Student: The target is a DUF1232 domain-containing protein from a Marinimicrobia bacterium: MTDANLFKLTKKDKDHYNKLIKNIDPNLKHSVLSKVGPKLLNILEKEKINVFQARLIKDINYLVEILETNPTLDEKSVKRILFAFSYFFNENDEIPDIIPDFGYLDDSTVVHWIVGIIKKDLDNISKA

The starting binder is a nanobody, numbered sequentially along its chain: EVQLVESGGGLVQAGGSLRLSCVASGIDINFHILAWYRQPPGNERDWVATILGSFTSYADSVKGRFTVSRDNAKNTLYLQMNSLEPEDTATYYCWDINNGIWGQGTLVTVSS

Co-folded model of the target and the binder:
């Protein structure tokens, strides 16, 4: 009960994930996005969401809308977003091979870390 | 104060059309997940449609007849209702999932 919610990203975790992110094929953007949106909608139809699912759902939605509203988003950011989406799928989802080996951290922690990076990067670009 | 205000309800003949609006104030609905629900007289509130970015989903009973959309510049969510049936008679509510807020509702009555 308490251990999953206490997991935090160490520098070692971040370094490992950044290596995985470099290998992601950004050309998978459209195919992955077309599956993430419907999966989110399906979850919202079928489930009463808890606090941690609510954050994950909001974070994934944020990344969906970033991709849709920023068609010229840099390749590095696209790779990060696709990495975050990989934590949202399970084996039963038909999603292109993105990453062969996941870490042990829960979905919401890794996804929220990615959201933080993306928000910071976009704030730097859209300074006004 | 944060509010969602629905409008566009009224009396319409079966086969007719209505467009509902939900205007948000006090919040920005950009990047929010938004939905329409309806409550038929004497019944529970039923899900109608959800919009998330460019993605939409619909209850089976309204697919092909209803279209959810939004205009972020106007801070407004829409529901276009076509080919209305008496079974569509209900109070229609908009819902901002991100904030957990409901509108006050707008009554749609479809006469045969």
């Amino acid at each position: 009960m308490t251990d999953a919610n206490l997991f935090k990203l160490t520098k070692k975790d971040k370094d490992h994930y950044n290596k995985l992110i470099k290998n992601i094929d950004p050309n998978l953007k459209h195919s992955v996005l077309s599956k993430v949106g419907p999966k989110l909608l399906n979850i919202l139809e079928k489930e009463k969401i808890n606090v941690f699912q609510a954050r994950l759902i909001k974070d994934i939605n944020y990344l969906v809308e970033i991709l849709e509203t920023n068609p010229t988003l840099d390749e590095k950011s696209v790779k990060r977003i696709l990495f975050a989406f990989s934590y949202f799928f399970n084996e039963n989802d038909e999603i292109p091979d993105i990453i062969p080996d996941f870490g042990y951290l829960d979905d919401s922690t890794v996804v929220h870390w990615i959201v933080g990076i993306i928000k910071k990067d976009l704030d730097n670009i859209s300074k006004a | 104060e944060v509010q969602l205000v629905e409008s566009g309800g009224g009396l319409v003949q079966a086969g007719g059309s209505l467009r509902l609006s939900c205007v948000a104030s006090g919040i920005d609905i950009n990047f929010h997940i938004l939905a329409w629900y309806r409550q038929p007289p004497g019944n529970e509130r039923d899900w109608v449609a959800t919009i998330l970015g460019s993605f939409t989903s619909y209850a089976d009973s309204v697919k092909g007849r209803f279209t959810v959309s939004r205009d972020n510049a106007k801070n407004t969510l829409y529901l276009q209702m076509n080919s209305l049936e008496p079974e569509d008679t209900a109070t229609y509510y908009c819902w901002d999932i991100n904030n957990g807020i409901w509108g006050q509702g707008t009554l749609v009555t479809v006469s045969s």

Where do they meet?

Tutor: On a mostly helical surface, where the target's Leu40, Leu41 and Leu44 lie near Asn61 and the acidic Glu65 and Glu68. All structures and outcomes here are computed, not measured. Each variant is compared with the template, the best design so far.

Student: In the binder, CDR1's Ile33 rests against the target's Leu44 and Asn61, and CDR2's Phe55 covers a patch including Gly37, Pro38 and Leu41. How do I33N and F55W affect recognition?

Tutor: Predicted recognition suffers greatly, and no reliable pose emerges. Asparagine puts a polar group against leucine, and tryptophan may be too bulky. Either could be responsible.

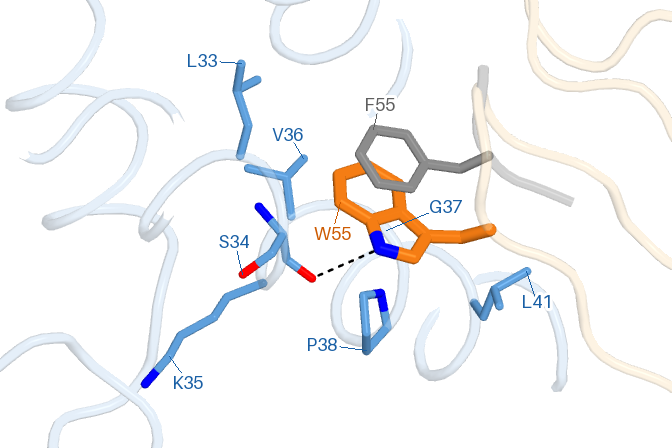
F55W near the target's Gly37, Pro38 and Leu41, with the old side chain gray, the new one orange and target residues blue. These views use one predicted model apiece and draw its polar contacts as dashes; the text goes by what most predictions agree on, which may be fewer bonds.

Student: CDR2's Ser54 hydrogen-bonds to the target's Glu68 through backbone and side chain. Which way would S54N move binding?

Tutor: Sharply downward, the predictions say, with no dependable placement. Asparagine can donate hydrogen bonds too, but its longer side chain probably cannot reproduce serine's close fit.

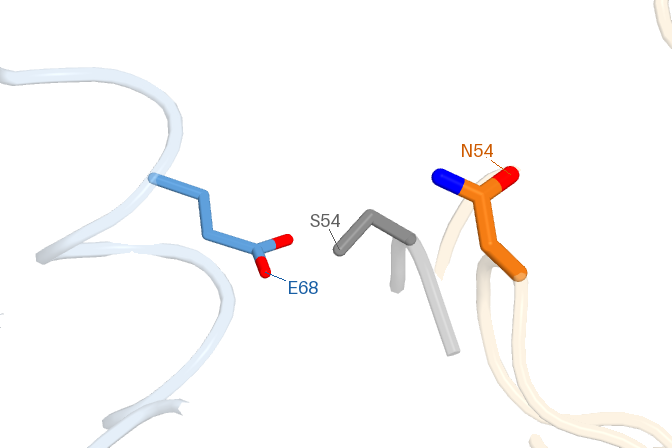
S54N beside the target's Glu68.

Student: The binder's Phe31 lies against the target's Tyr62, Glu65 and Ile66, its backbone bonded to Asn61. Ser57 touches the target's Leu41 and hydrogen-bonds to Glu45. Are F31Y and S57L tolerated?

Tutor: No, predicted affinity falls steeply and the pose becomes uncertain. One mutation adds a hydroxyl that may not fit, while the other removes a hydrogen-bonding one. Their effects cannot be separated.

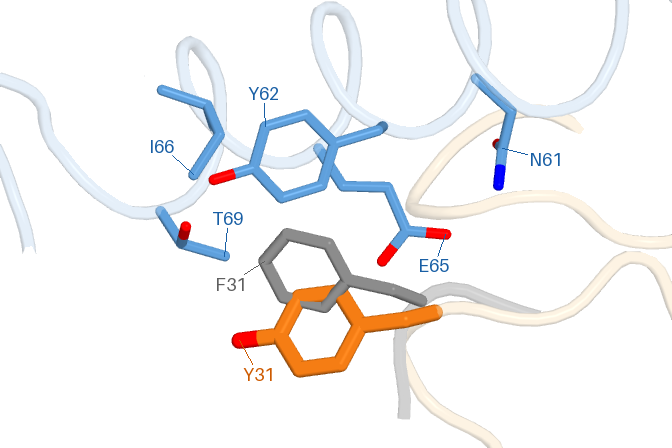
F31Y, laid onto the template's pose, near the target's Asn61, Tyr62, Glu65 and Ile66.

Student: The backbone of CDR2's Gly53 hydrogen-bonds to the target's Glu65. What does G53P do to recognition?

Tutor: It suffers badly in the model, which finds no convincing complex. Proline lacks a backbone NH and restricts the loop's shape, so it plausibly disrupts that bond.

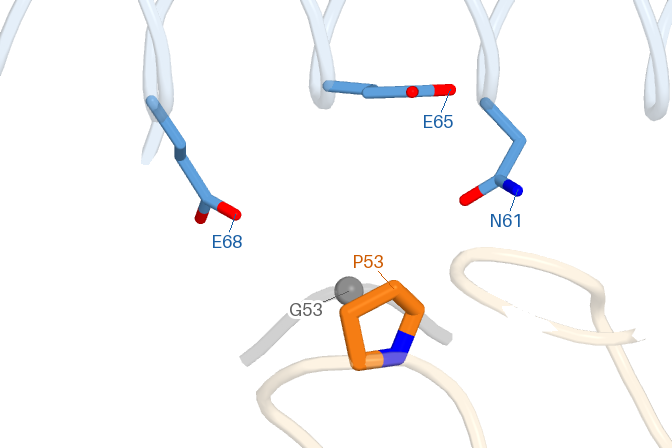
G53P near the target's Asn61, Glu65 and Glu68.

Student: Suppose the template acquires F31R and I33Q, replacing the CDR1 residues against the target's Tyr62, Ile66 and Leu44. Where does binding go?

Tutor: Far down, most likely, and the binder has no clear placement. Both mutations bring polar groups to hydrophobic contacts, which may be costly despite the nearby Glu65.

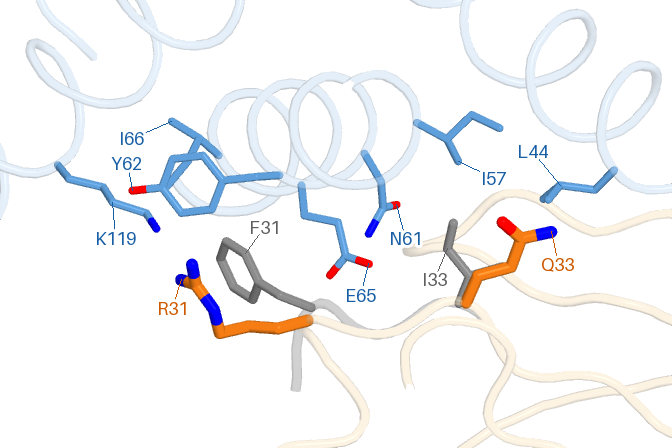
F31R and I33Q, laid onto the template's pose, near the target's Leu44, Asn61, Tyr62, Glu65 and Ile66.

Student: CDR1's Asn30 only grazes the target's Glu65, while Ser54 bonds to Glu68. Is affinity kept with N30G and S54I?

Tutor: No, a large loss is predicted, without a trustworthy pose. Isoleucine cannot replace serine's hydroxyl, which fits the earlier sensitivity at 54, though glycine might also loosen CDR1.

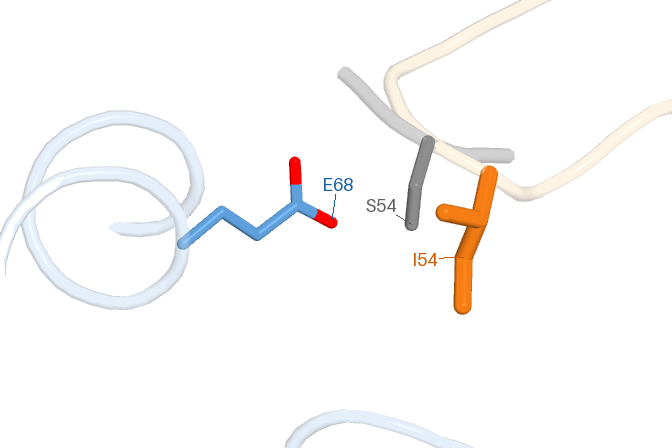
S54I beside the target's Glu68.

Student: CDR2's Leu52 nestles against the target's Leu40, Leu41 and Asn61, and Gly53 bonds to Glu65. How is recognition with L52G and G53S?

Tutor: Much poorer by prediction, with no settled pose. Removing leucine's side chain probably leaves a hydrophobic gap, but this pair cannot show what the serine does.

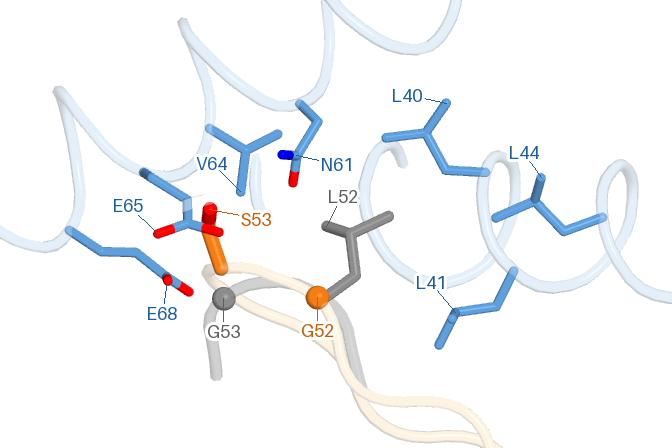
L52G and G53S, laid onto the template's pose, near the target's Leu40, Leu41, Asn61 and Glu65.

Student: Back to the binder's Asn30 and its faint contact with Glu65. Which direction would N30R take binding?

Tutor: Upward, according to the model, so this variant becomes the template. Arg30 brushes the target's Glu65 and Thr69. Such light contacts explain little, but a positive charge probably suits this acidic stretch.

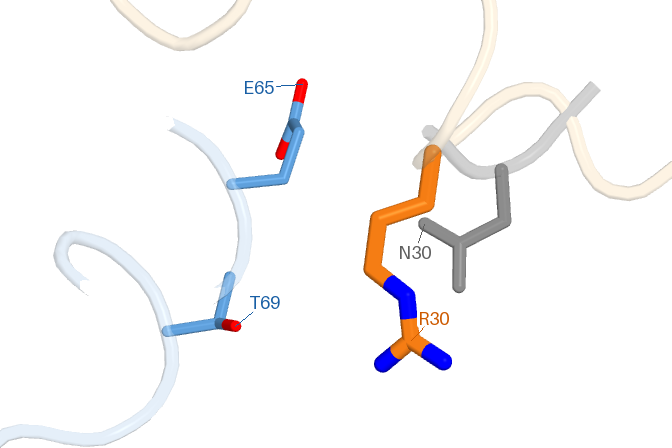
N30R near the target's Glu65 and Thr69.

Student: The binder's Phe55 now lies over the target's Leu33, Ser34, Gly37 and Pro38. Is F55L tolerated?

Tutor: No, computed affinity drops heavily and the pose is unresolved. Glycine leaves a helix surface exposed, and a flat ring may cover it better than branched leucine. Hydrophobicity alone seems insufficient.

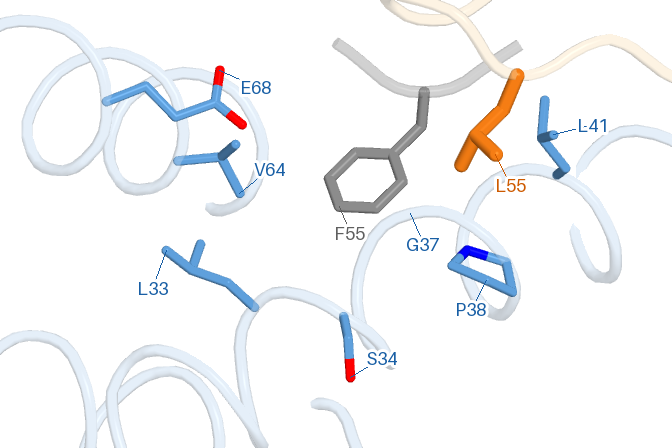
F55L near the target's Leu33, Ser34, Gly37 and Pro38.

Student: The binder's Ile33 and Leu52 contact the target's Asn61 and leucines 40, 41 and 44 between them. What do I33V and L52Y mean for recognition?

Tutor: It is predicted to suffer greatly, with no credible pose. Valine could leave a gap, or tyrosine could crowd the leucines; the pair doesn't tell us which.

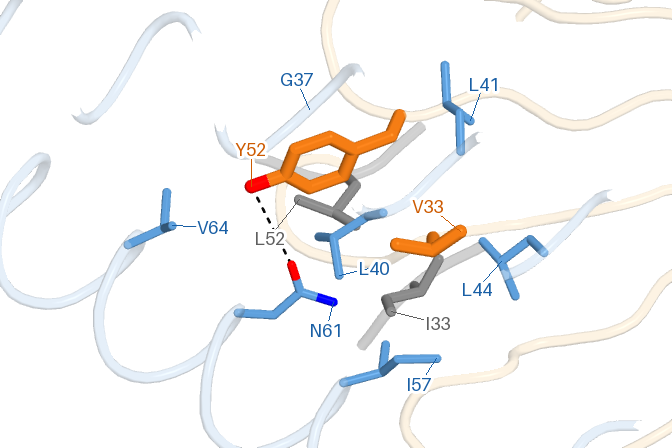
L52Y and I33V near the target's Leu40, Leu41, Leu44 and Asn61.

Student: The binder's Arg30 skims Glu65 and Thr69, and Ser54 holds Glu68. Where would R30L with S54N send binding?

Tutor: Steeply downward in the predictions, again without a reliable pose. S54N did that alone earlier, so the cost of losing the charge is unclear.

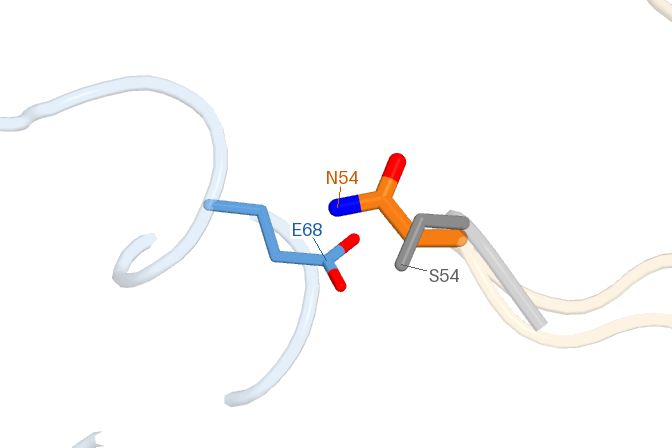
S54N, laid onto the template's pose, beside the target's Glu68.

Student: CDR1's Asp28 has no lasting target contact, and Gly53 has its backbone bond to Glu65. Are D28E and G53S tolerated?

Tutor: Yes, predicted affinity even improves, and both enter the template. Ser53 hydrogen-bonds to the target's Glu65 and Glu68, while Arg30 gains a salt bridge with Glu65 and a hydrogen bond to Thr69. Glu28 makes no steady contact. The richer polar network may explain the gain, though neither mutation is isolated. It also suggests L52G was the trouble in the earlier pair.

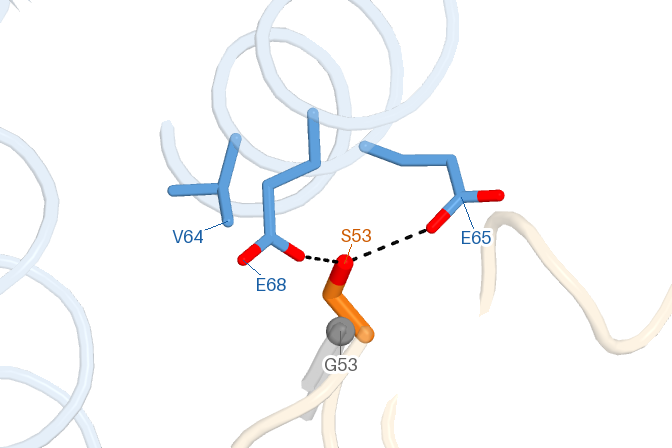
G53S near the target's Val64, Glu65 and Glu68.

Student: In CDR3, Ile97 touches the target's Leu44, and Gly100 has no consistent partner. How do I97F and G100N affect recognition?

Tutor: Modelled recognition improves, and the template takes both. Phe97 keeps the target's Leu44 and reaches Ile49, Ala54, Ile57 and Lys58, while Asn100 has no regular contact. Leu52 loses touch with Asn61, and Ser57 loses its bond to Glu45. The ring plausibly compensates by filling a mostly hydrophobic patch, although Asn100 could contribute indirectly.

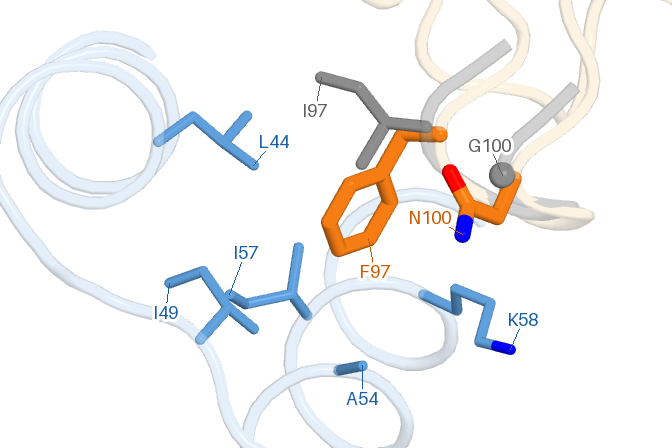
I97F and G100N, with the target's Leu44, Ile49, Ala54, Ile57 and Lys58.

Student: The binder's Phe31 still meets Asn61, Tyr62, Glu65 and Ile66, and Ser57 touches Leu41. Which way would F31M and S57I move binding?

Tutor: Far downward, the model suggests. Met31 keeps the other contacts but loses the target's Ile66, and Ile57 still touches Leu41. Ser53 presses closer to Glu65, but Arg30 loses its Thr69 bond and Phe55 leaves Val64. Methionine may brace CDR1 less well than a ring, but S57I could share the blame.

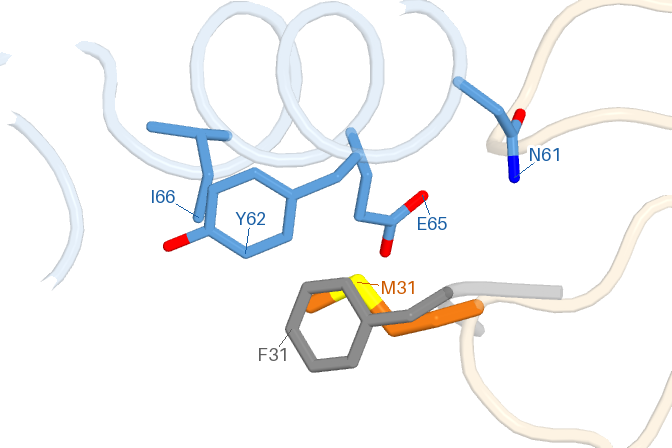
F31M near the target's Asn61, Tyr62, Glu65 and Ile66.

Student: The binder's Ser53 hydrogen-bonds to Glu65 and Glu68. Is S53A tolerated?

Tutor: Yes, with predicted affinity about unchanged, and the template stays. Ala53 only lightly contacts the target's Asn61, Val64, Glu65 and Glu68. So serine's hydrogen bonds appear dispensable, and small size may matter more.

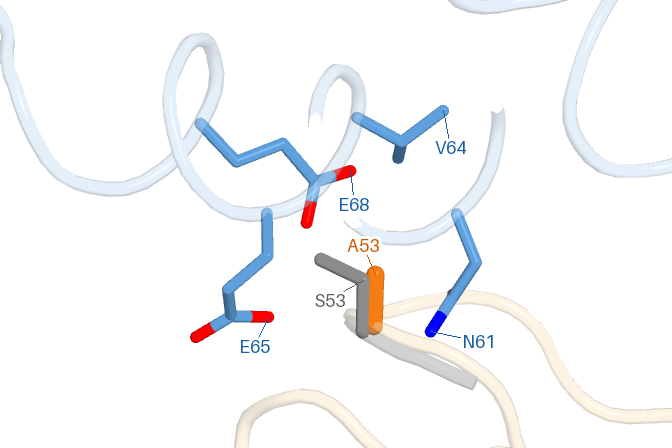
S53A near the target's Asn61, Val64, Glu65 and Glu68.

Student: CDR3's Asn98 lies against the target's Lys58 and bonds to it through the backbone. What happens to recognition with N98W plus S53N, which replaces the serine bridging Glu65 and Glu68?

Tutor: It suffers greatly in the predictions. Asn53 rests against the target's Val64 and Glu65 without those hydrogen bonds. Trp98 touches Ala54 and Lys58 but loses the backbone bond. Ser57 regains Glu45, yet Phe97 loses Ala54 and Ile57, and Phe55 loses Val64. Either larger residue may be displacing its neighbors.

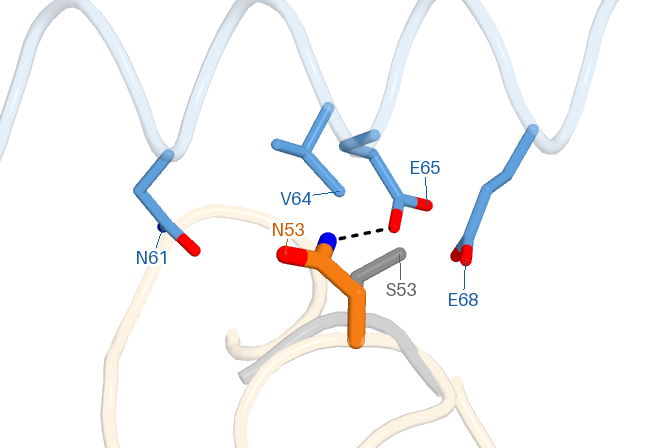
S53N near the target's Asn61, Val64, Glu65 and Glu68.

Student: With the binder's Leu52 against Leu40 and Leu41, and Asn98 against Lys58, where would L52K and N98Y take binding?

Tutor: A long way down, most likely, with no dependable complex. Burying a charge among leucines is usually costly, and a ring at 98 might crowd Phe97. Neither is tested alone.

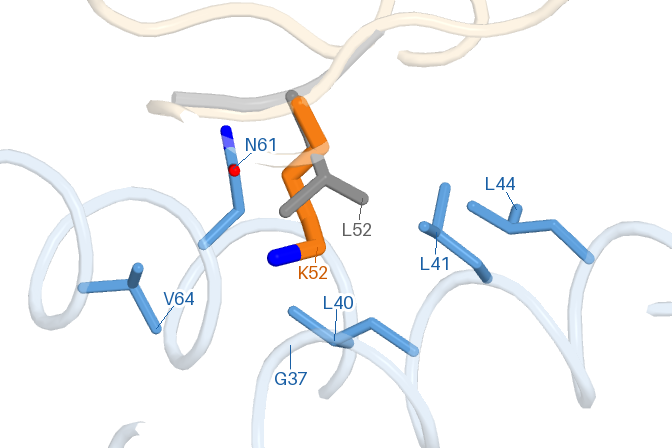
L52K, laid onto the template's pose, near the target's Leu40, Leu41 and Leu44.

Student: Does S53L, again replacing the serine bonded to Glu65 and Glu68, preserve affinity?

Tutor: No, predicted affinity falls. Leu53 just grazes the target's Val64, and Arg30 loses its salt bridge to Glu65 and its bond to Thr69. Phe31 picks up Glu68 and Thr69, and Phe55 picks up Ser34, suggesting a shifted binder. Since alanine is tolerated, bulk is the likelier cause.

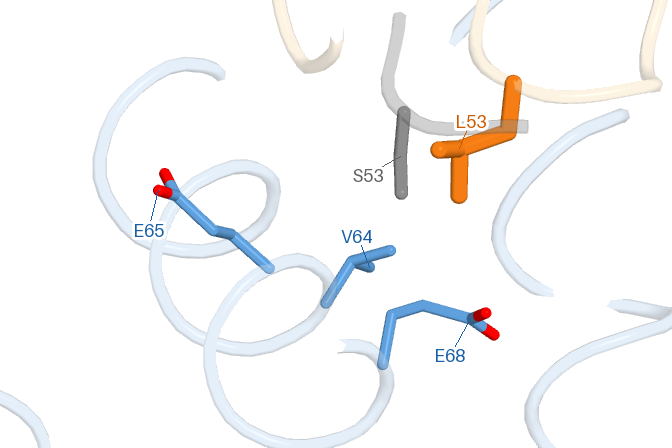
S53L near the target's Val64, Glu65 and Glu68.

Student: Which design is best overall?

Tutor: The template carrying D28E, N30R, G53S, I97F and G100N, which is predicted to bind far better than the start, with a confidently modelled interface: EVQLVESGGGLVQAGGSLRLSCVASGIEIRFHILAWYRQPPGNERDWVATILSSFTSYADSVKGRFTVSRDNAKNTLYLQMNSLEPEDTATYYCWDFNNNIWGQGTLVTVSS

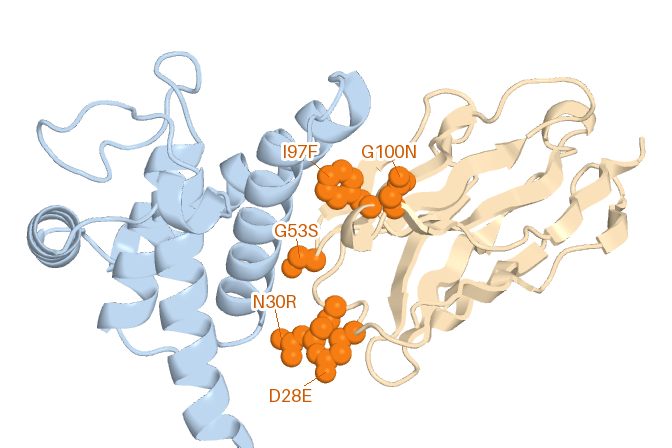
The final complex, with the target pale blue, the binder pale orange and side chains that differ from the start as orange spheres.

Student: What does this target want from a binder?

Tutor: The predictions favor well-fitted hydrophobic side chains: Phe55 over the target's Gly37 and Pro38, Leu52 and Ile33 against its leucines, Phe31 against Tyr62 and Ile66, and Phe97 in the patch around Leu44, Ile49 and Ile57. Apart from position 55, that evidence comes from paired mutations.

For the target's acidic Glu65 and Glu68, they favor arginine at binder position 30, serine at 54 and a small serine or alanine at 53. The framework's Arg70 also pairs with Glu65, and Asn98 keeps its backbone bond to the target's Lys58.

They argue against proline or bulk at 53, larger residues at 54 and leucine at 55. More tentatively, avoid polar or resized side chains at 31, 33 and 52, large hydrophobic ones at 57, and rings at 98.